# Editing a minibinder against a Pseudoxanthomonas DUF4019 protein

The target is a DUF4019 domain-containing protein from Pseudoxanthomonas, and the sequence used here may represent just one domain of it.

Target sequence: MAEVAAQAAARIGLEDVDVPRLGMAAMRFINAIEQGQHEILWSAASATMRDGMPKDSFLGQLEQRHRELGRGTARRWVAVRVDQPAQRTRWQIGTYAVLEFSVKFGSIGLPHREVVTLRREEEGVWRLAGYAVKVA

The binding site combines a strand running from Arg76 to Gln84, a helical face that includes Val19, Pro20, Met24 and Met27, and neighbouring loops. The 90-residue starting binder pairs its first strand with the target's strand through backbone hydrogen bonds and sets its first and third helices alongside.

Starting design: QEETTRLFEFRFENGKATYDASKNSKKMVKLFEKFFKHLKKGKVDIENIESLEKFKEEIKKDKEIPEEEKEFFENFLEFLLEMRRRRRRR

Co-folded model of the target and the binder:
Amino acid sequence: MAEVAAQAAARIGLEDVDVPRLGMAAMRFINAIEQGQHEILWSAASATMRDGMPKDSFLGQLEQRHRELGRGTARRWVAVRVDQPAQRTRWQIGTYAVLEFSVKFGSIGLPHREVVTLRREEEGVWRLAGYAVKVA
Amino acid sequence: QEETTRLFEFRFENGKATYDASKNSKKMVKLFEKFFKHLKKGKVDIENIESLEKFKEEIKKDKEIPEEEKEFFENFLEFLLEMRRRRRRR
């Protein structure tokens, strides 16, 4: 049992991680957030997020953040991290990608760190699992 | 180990790239290094849409670049372009 699970995890490699496609997925979510495209955001949410949060709560949090921050400018990609939790807690097993951007918000253009978290779903589709923005 | 396996971490900030990757991810690191070398040699302005689009066309026509690398470079250039083109939506 443990040996089979370890072999399955060891087969995940570079060809299963396509950083440009992850970047494009993250930008699609950012664009949808900034344009208030709620149906796109919900349809793109991971099963884990949908099971853990009511739709109205999810969309309301994103809408509130957009209202407070507005549209970002001078966005630059800063980082990508890909993690694969192997724990036996079925709710946290999966492959996660975290993309970080440097972006400016507000009239003074203060730098912020914008973070998009994606989870790899069935058939290799990456879906939204988290979104956060903090002053850098 | 039953916990988290880190497949890849790549950080590009302040013009510097740093990598933290498993052995399985070293090919991605090399692809990024080659990509950045091509950008530098071509004096590509990653802040300028026209510069990025011209560079993308140069990559397509370059017969010395393996097709696997071309696909990666073109896809990454589309990502960079997407970040620039968002100004038209605002």

Every structure and outcome here is computed, with effects on binding inferred from modelled complexes rather than measured. Each candidate is built from the running best and compared with it.

## R6Y and F8W

Binder Arg6 packs against the target's Arg81 and forms a salt bridge with its Asp83, while binder Phe8 touches target Val19 and Val80. Relative to the starting design, R6Y with F8W makes the predicted interaction much weaker.

Tyr6 still touches target Asp83 but cannot supply the salt bridge. Trp8 reaches more target valines, yet binder Met28 loses target Leu14. Lost charge pairing, crowding or both could be responsible.

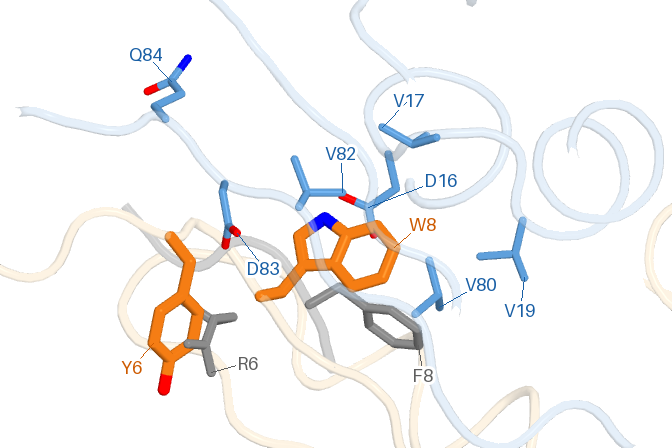
F8W and R6Y near target Val19, Val80, Val82 and Asp83, with old side chains gray, new ones orange and target residues blue. Throughout, dashed lines are the polar contacts of just the one model drawn; the text counts only contacts that most of the models share.

## M28K

Met28, in the binder's first helix, packs against target Leu14 and Val19. The model suggests that M28K greatly diminishes binding.

Lys28 forms a salt bridge with target Glu15, but the pose shifts, and binder Phe10 and Phe32 both lose target Trp77. In this setting, the new charge pair apparently fails to repay the disturbed packing.

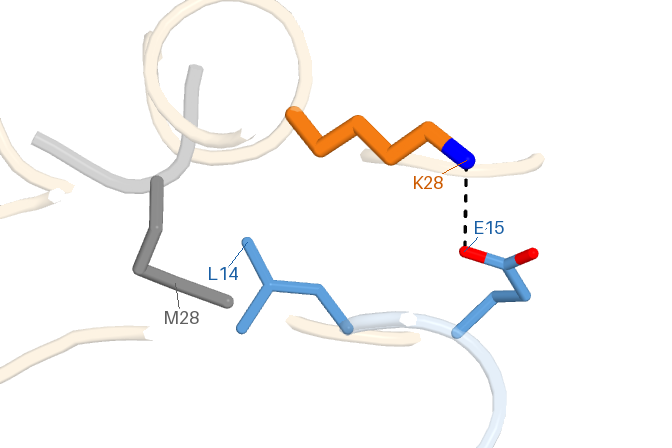
M28K near target Leu14 and Glu15, with the old binder laid onto the new pose.

## F8L and R87E

Binder Phe8 rests on target Val19 and Val80, while Arg87, in the binder's third helix, only grazes target Arg71. Together, F8L and R87E are classed as affinity-enhancing in the prediction, and this candidate becomes the running best.

Leu8 trades the old side-chain contacts for target Val82. Glu87 packs against target Thr73 and Ala74, hydrogen-bonds to the backbone of Ala74 and Arg75, and forms a salt bridge with Arg76. An acid plausibly suits this arginine-rich stretch, although this candidate cannot separate the two edits.

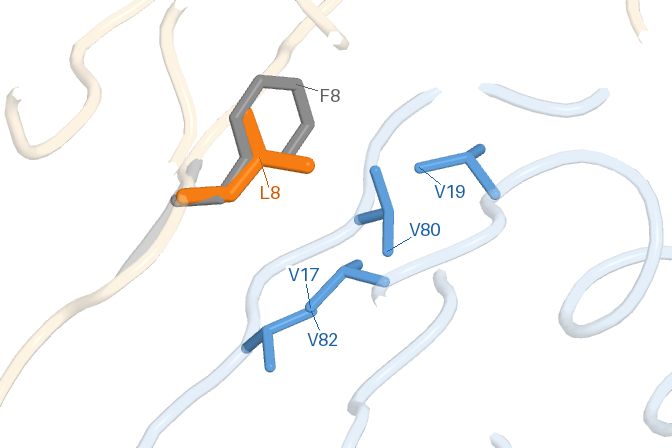
F8L beside target Val17, Val19, Val80 and Val82.

## L7R and F10W

In the binder's strand, Leu7 packs against target Leu14, Val82 and Gln84, and Phe10 pairs with the backbone of target Val80. If tested, L7R with F10W should come out far behind the running best.

The model finds no reliable placement for the binder. A charge among nonpolar neighbours or a larger ring might disrupt strand pairing, but there are no dependable contacts to check.

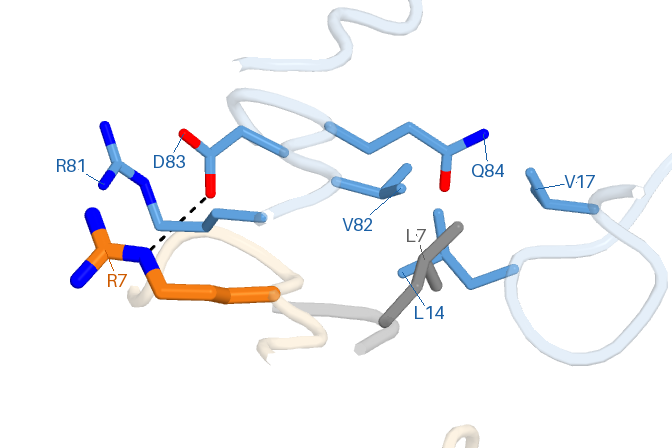
L7R near target Leu14, Val82 and Gln84.

## R11F and E82D

Binder Arg11 touches target Ala79 and forms a salt bridge with target Glu100. Binder Glu82 lies against the target's Met24 and Met27 and hydrogen-bonds to its Asn31. Under R11F and E82D, the interface is expected to become much weaker.

The complex cannot be modelled with confidence. Phenylalanine removes a charge and aspartate shortens a side chain's reach, so either might break a polar anchor.

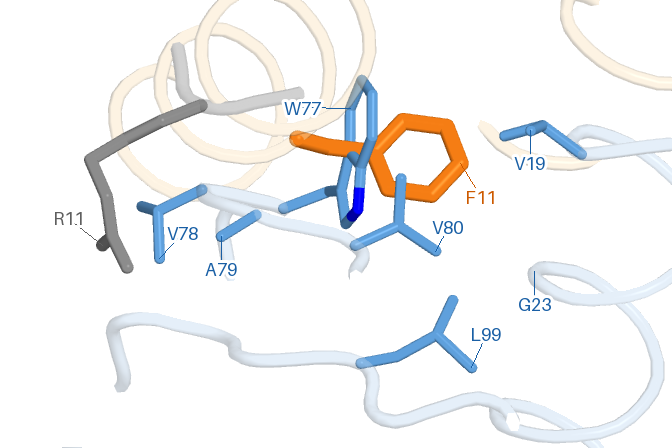
R11F near target Val78, Ala79 and Val80, with the variant laid onto the earlier design's pose.

## F79I

Phe79, in the binder's third helix, sits among target Gly23, Met24, Met27, Trp77 and Phe101. Relative to the running best, F79I leaves the predicted interaction about as strong, and it is not kept.

Ile79 gives up the target's Met27 and Phe101, retains the others and adds Pro20. A nonpolar side chain seems able to serve here without an aromatic ring.

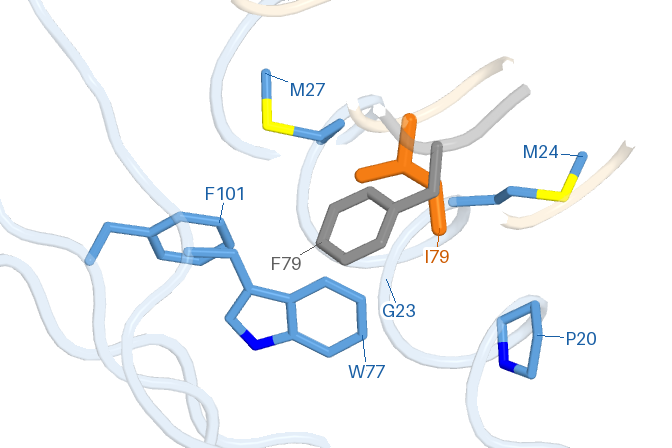
F79I among target Pro20, Gly23, Met24, Met27, Trp77 and Phe101.

## E2D and M28Y

Binder Glu2 brushes target Ala86, and binder Met28 now packs against target Val19. According to the model, E2D with M28Y likely reduces binding sharply.

Asp2 makes no lasting contact. Tyr28 touches target Leu14, Val17 and Val19 and hydrogen-bonds to the Val17 backbone. However, binder Phe32 loses target Trp77, and binder Glu82 loses target Met24 and Met27. The ring may gain local contacts at the expense of distant ones, though its effect is not isolated.

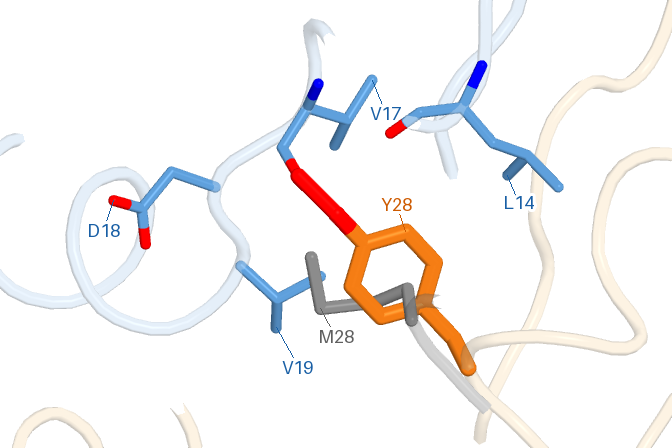
M28Y beside target Leu14, Val17 and Val19.

## F76W

Binder Phe76 packs against target Pro20 and Trp77. The computed classification for F76W is strongly affinity-reducing.

Trp76 keeps both contacts and adds target Val19, but binder Phe32 loses target Trp77 and binder Phe79 loses target Phe101. The larger ring probably displaces its neighbours in an already filled cluster.

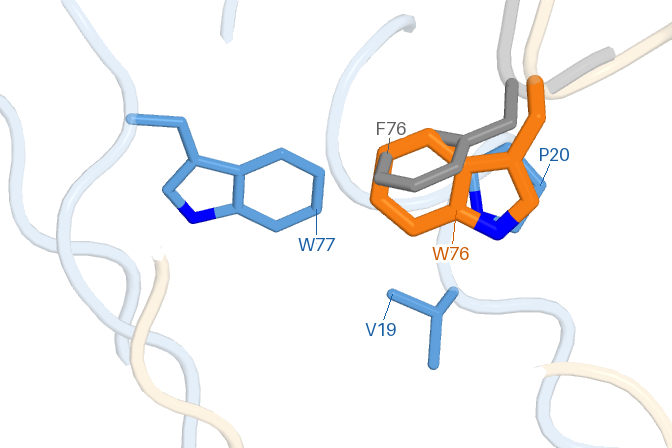
F76W against target Val19, Pro20 and Trp77.

## E9M

Glu9, in the binder's strand, lies against target Arg81. If tested, E9M is predicted to fall behind the running best.

Met9 still touches that arginine, while binder Arg6 loses its packing against target Asp83. Methionine offers neither a negative charge nor an aromatic face, which may make it a poorer partner for arginine.

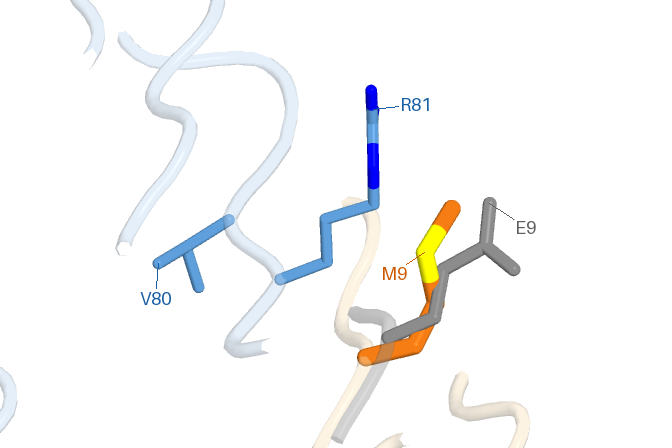
E9M beside target Val80 and Arg81.

## E47Q and F79Q

Binder Glu47 forms a salt bridge with target Arg76, and binder Phe79 occupies the nonpolar patch around target Met27, Trp77 and Phe101. Under E47Q and F79Q, the modelled interface becomes far weaker.

Gln47 swaps its salt bridge for a hydrogen bond to the backbone of target Arg75. Gln79 leaves the target's Trp77 and Phe101, touching Pro20, Met24 and the Arg21 backbone instead. Both the lost charge and the vacated patch could contribute.

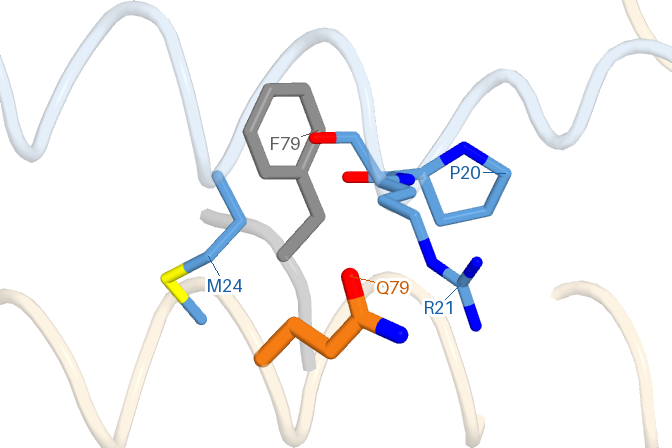
F79Q near target Pro20, Arg21 and Met24, with the old binder laid onto the new pose.

## N24W

Asn24, in a binder loop, makes only glancing contact with target Leu14. Compared with the running best, N24W makes the computed interaction much weaker.

Trp24 does pack against that leucine, but binder Met28 loses target Val19 and binder Phe32 loses target Trp77. Accommodating the ring seems to pull the binder's first helix out of position.

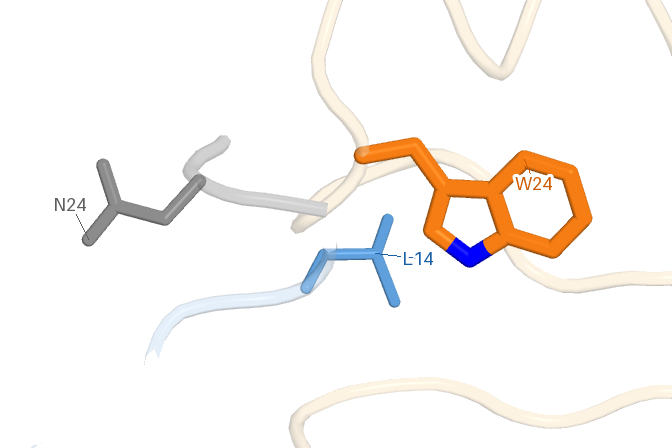
N24W beside target Leu14, with the old binder laid onto the new pose.

## E9Y and S25F

Binder Glu9 rests on target Arg81, and Ser25, in a binder loop, scarcely reaches target Leu14. The model indicates that E9Y with S25F likely enhances binding, so both edits enter the running best.

Tyr9 keeps the contact with target Arg81, perhaps because an aromatic face suits arginine's flat, charged end. Phe25 covers target Gly13, Leu14 and Val17, and binder Lys27 and Met28 also gain Leu14. Burying this nonpolar patch is a plausible benefit, but the credit belongs to the pair.

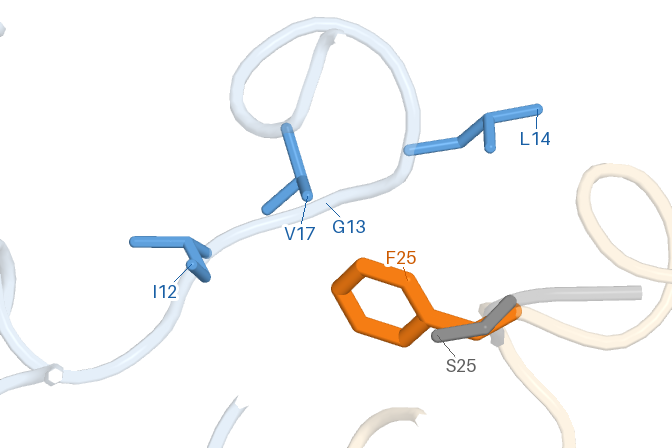
S25F against target Gly13, Leu14 and Val17.

## M28K alongside Phe25

Binder Met28 again packs against target Leu14 and Val19, now with binder Phe25 nearby. Here the model classes M28K as roughly affinity-neutral, and methionine stays.

Lys28 touches target Leu14 and hydrogen-bonds to the backbone of Leu14 and Val17, although binder Phe32 loses target Trp77. The edits accepted since M28K first appeared may steady the pose enough to accommodate lysine. An edit's effect depends on its surroundings.

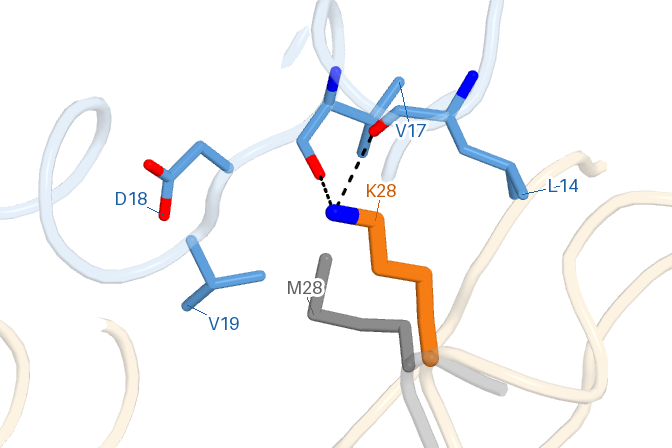
M28K beside target Leu14, Val17 and Val19.

## F10D and F72A

Binder Phe10 packs against target Trp77 and pairs with the backbone of target Val80, while binder Phe72 touches target Pro20. In a test, F10D with F72A would be expected to trail the running best by a wide margin.

No trustworthy binding arrangement emerges. Removing both rings and placing an acid in nonpolar surroundings could undermine the interface or the binder's own fold.

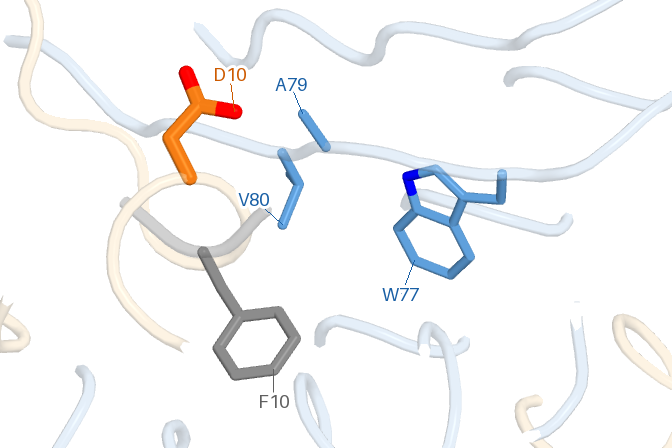
F10D near target Trp77, Ala79 and Val80.

## Y9W and E13A

Binder Tyr9 lies against target Arg81. Binder Glu13 touches target Val78 and forms a salt bridge with target Arg113. Under Y9W and E13A, the interface is predicted to weaken greatly.

Trp9 retains target Arg81, but Ala13 has no stable contact and the pose shifts. Losing the salt bridge may loosen this end of the strand, though the larger ring could also be responsible.

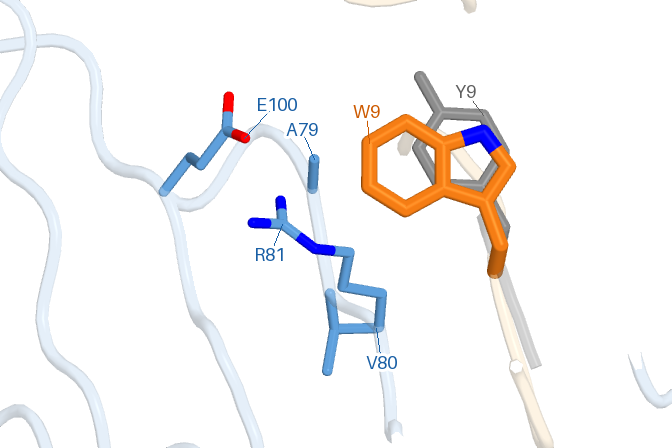
Y9W near target Arg81 and Glu100.

## L8F

Binder Leu8 packs against target Val82 and pairs with its backbone. Relative to the running best, L8F makes the predicted interaction stronger, and it is carried forward.

The restored Phe8 spans target Val19, Val80 and Val82, apparently filling space that leucine leaves open. This suggests that the earlier gain from F8L with R87E came from Glu87, although the background has since changed.

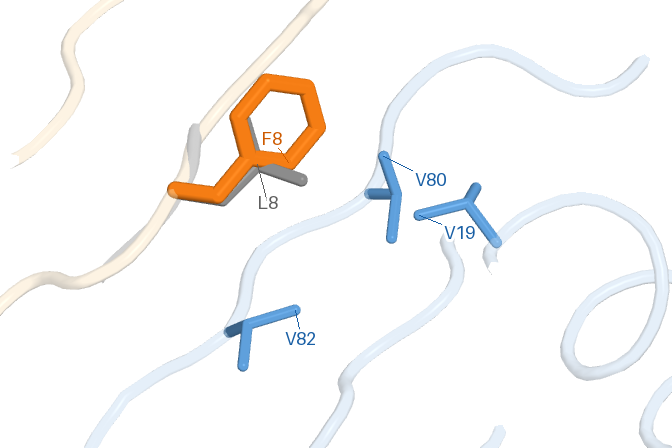
L8F among target Val19, Val80 and Val82.

## F72Y

Phe72, in the binder's third helix, rests on target Pro20. By the model's account, F72Y likely diminishes binding.

Tyr72 keeps that contact, and its hydroxyl gains no hydrogen bond to the target. Binder Phe25 loses target Gly13 and binder Met28 loses target Val19, but the contacts do not reveal why.

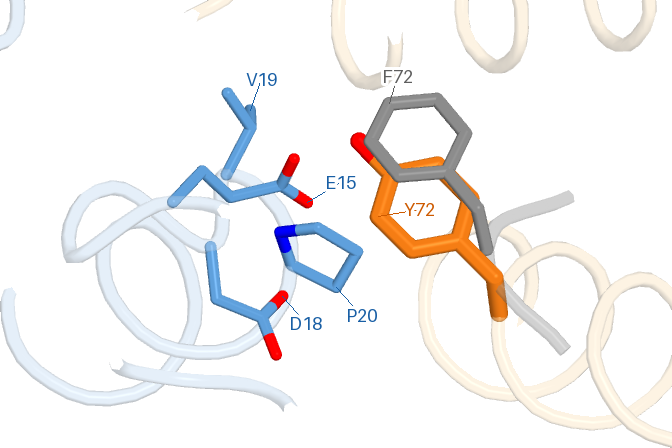
F72Y near target Asp18, Val19 and Pro20.

## F8V

Binder Phe8 bridges target Val19, Val80 and Val82. The prediction classes F8V as affinity-reducing, so phenylalanine stays.

Val8 keeps the backbone pairing but, like leucine, packs only against target Val82. The binder's Arg6 and Leu7 also lose packing contacts. Valine is probably too short to link the target's strand and helix.

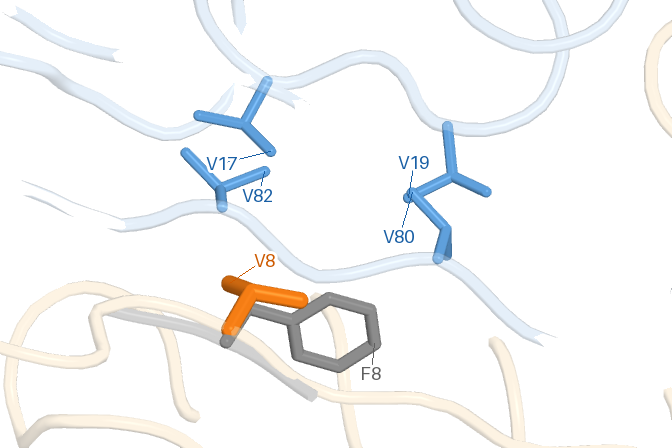
F8V near target Val19, Val80 and Val82.

## The final design

The overall best is the L8F candidate, which differs from the start by E9Y, S25F and R87E. Its interface is modelled with confidence, and it is predicted to bind much more strongly than the starting design.

Final design: QEETTRLFYFRFENGKATYDASKNFKKMVKLFEKFFKHLKKGKVDIENIESLEKFKEEIKKDKEIPEEEKEFFENFLEFLLEMRRRERRR

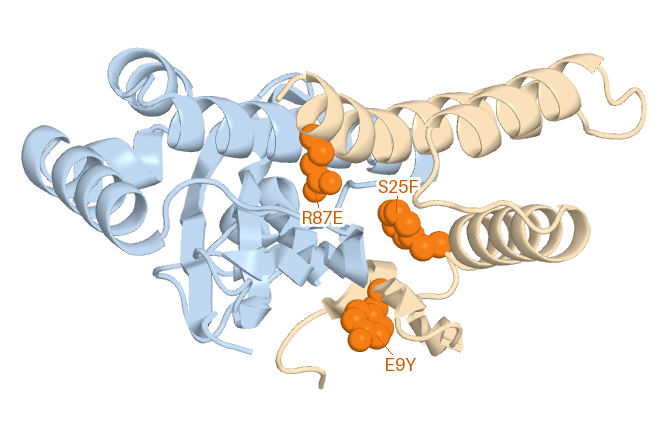
The whole final complex, with the target pale blue, the binder pale orange and side chains that differ from the start as orange spheres.

## What this target wants from a binder

The predictions favor a binder strand paired along target Val78 to Gln84 and backed by well-fitted nonpolar side chains. At binder position 8, phenylalanine is preferred to leucine or valine. Binder Phe10, Phe32 and Phe76 gather around target Trp77, position 79 accepts phenylalanine or isoleucine, and position 72 prefers phenylalanine to tyrosine. Binder Tyr9 against target Arg81 and binder Phe25 over target Leu14 are favored as a pair, with Met28 a dependable neighbour.

Around this core, the models favor complementary polar groups. Binder Arg6 and Arg11 meet target Asp83 and Glu100, while binder Glu13 and Glu47 meet target Arg113 and Arg76. Binder Glu82 hydrogen-bonds to target Asn31, and binder Glu87 to the backbone of target Ala74 and Arg75. The evidence for each comes from paired edits, so their individual worth is uncertain.

The predictions argue against tryptophan at binder positions 24 and 76, methionine at position 9, and combinations that remove salt bridges or put polar groups into the nonpolar core. A new contact offers little in these models when making it displaces the packing around target Val19 and Trp77.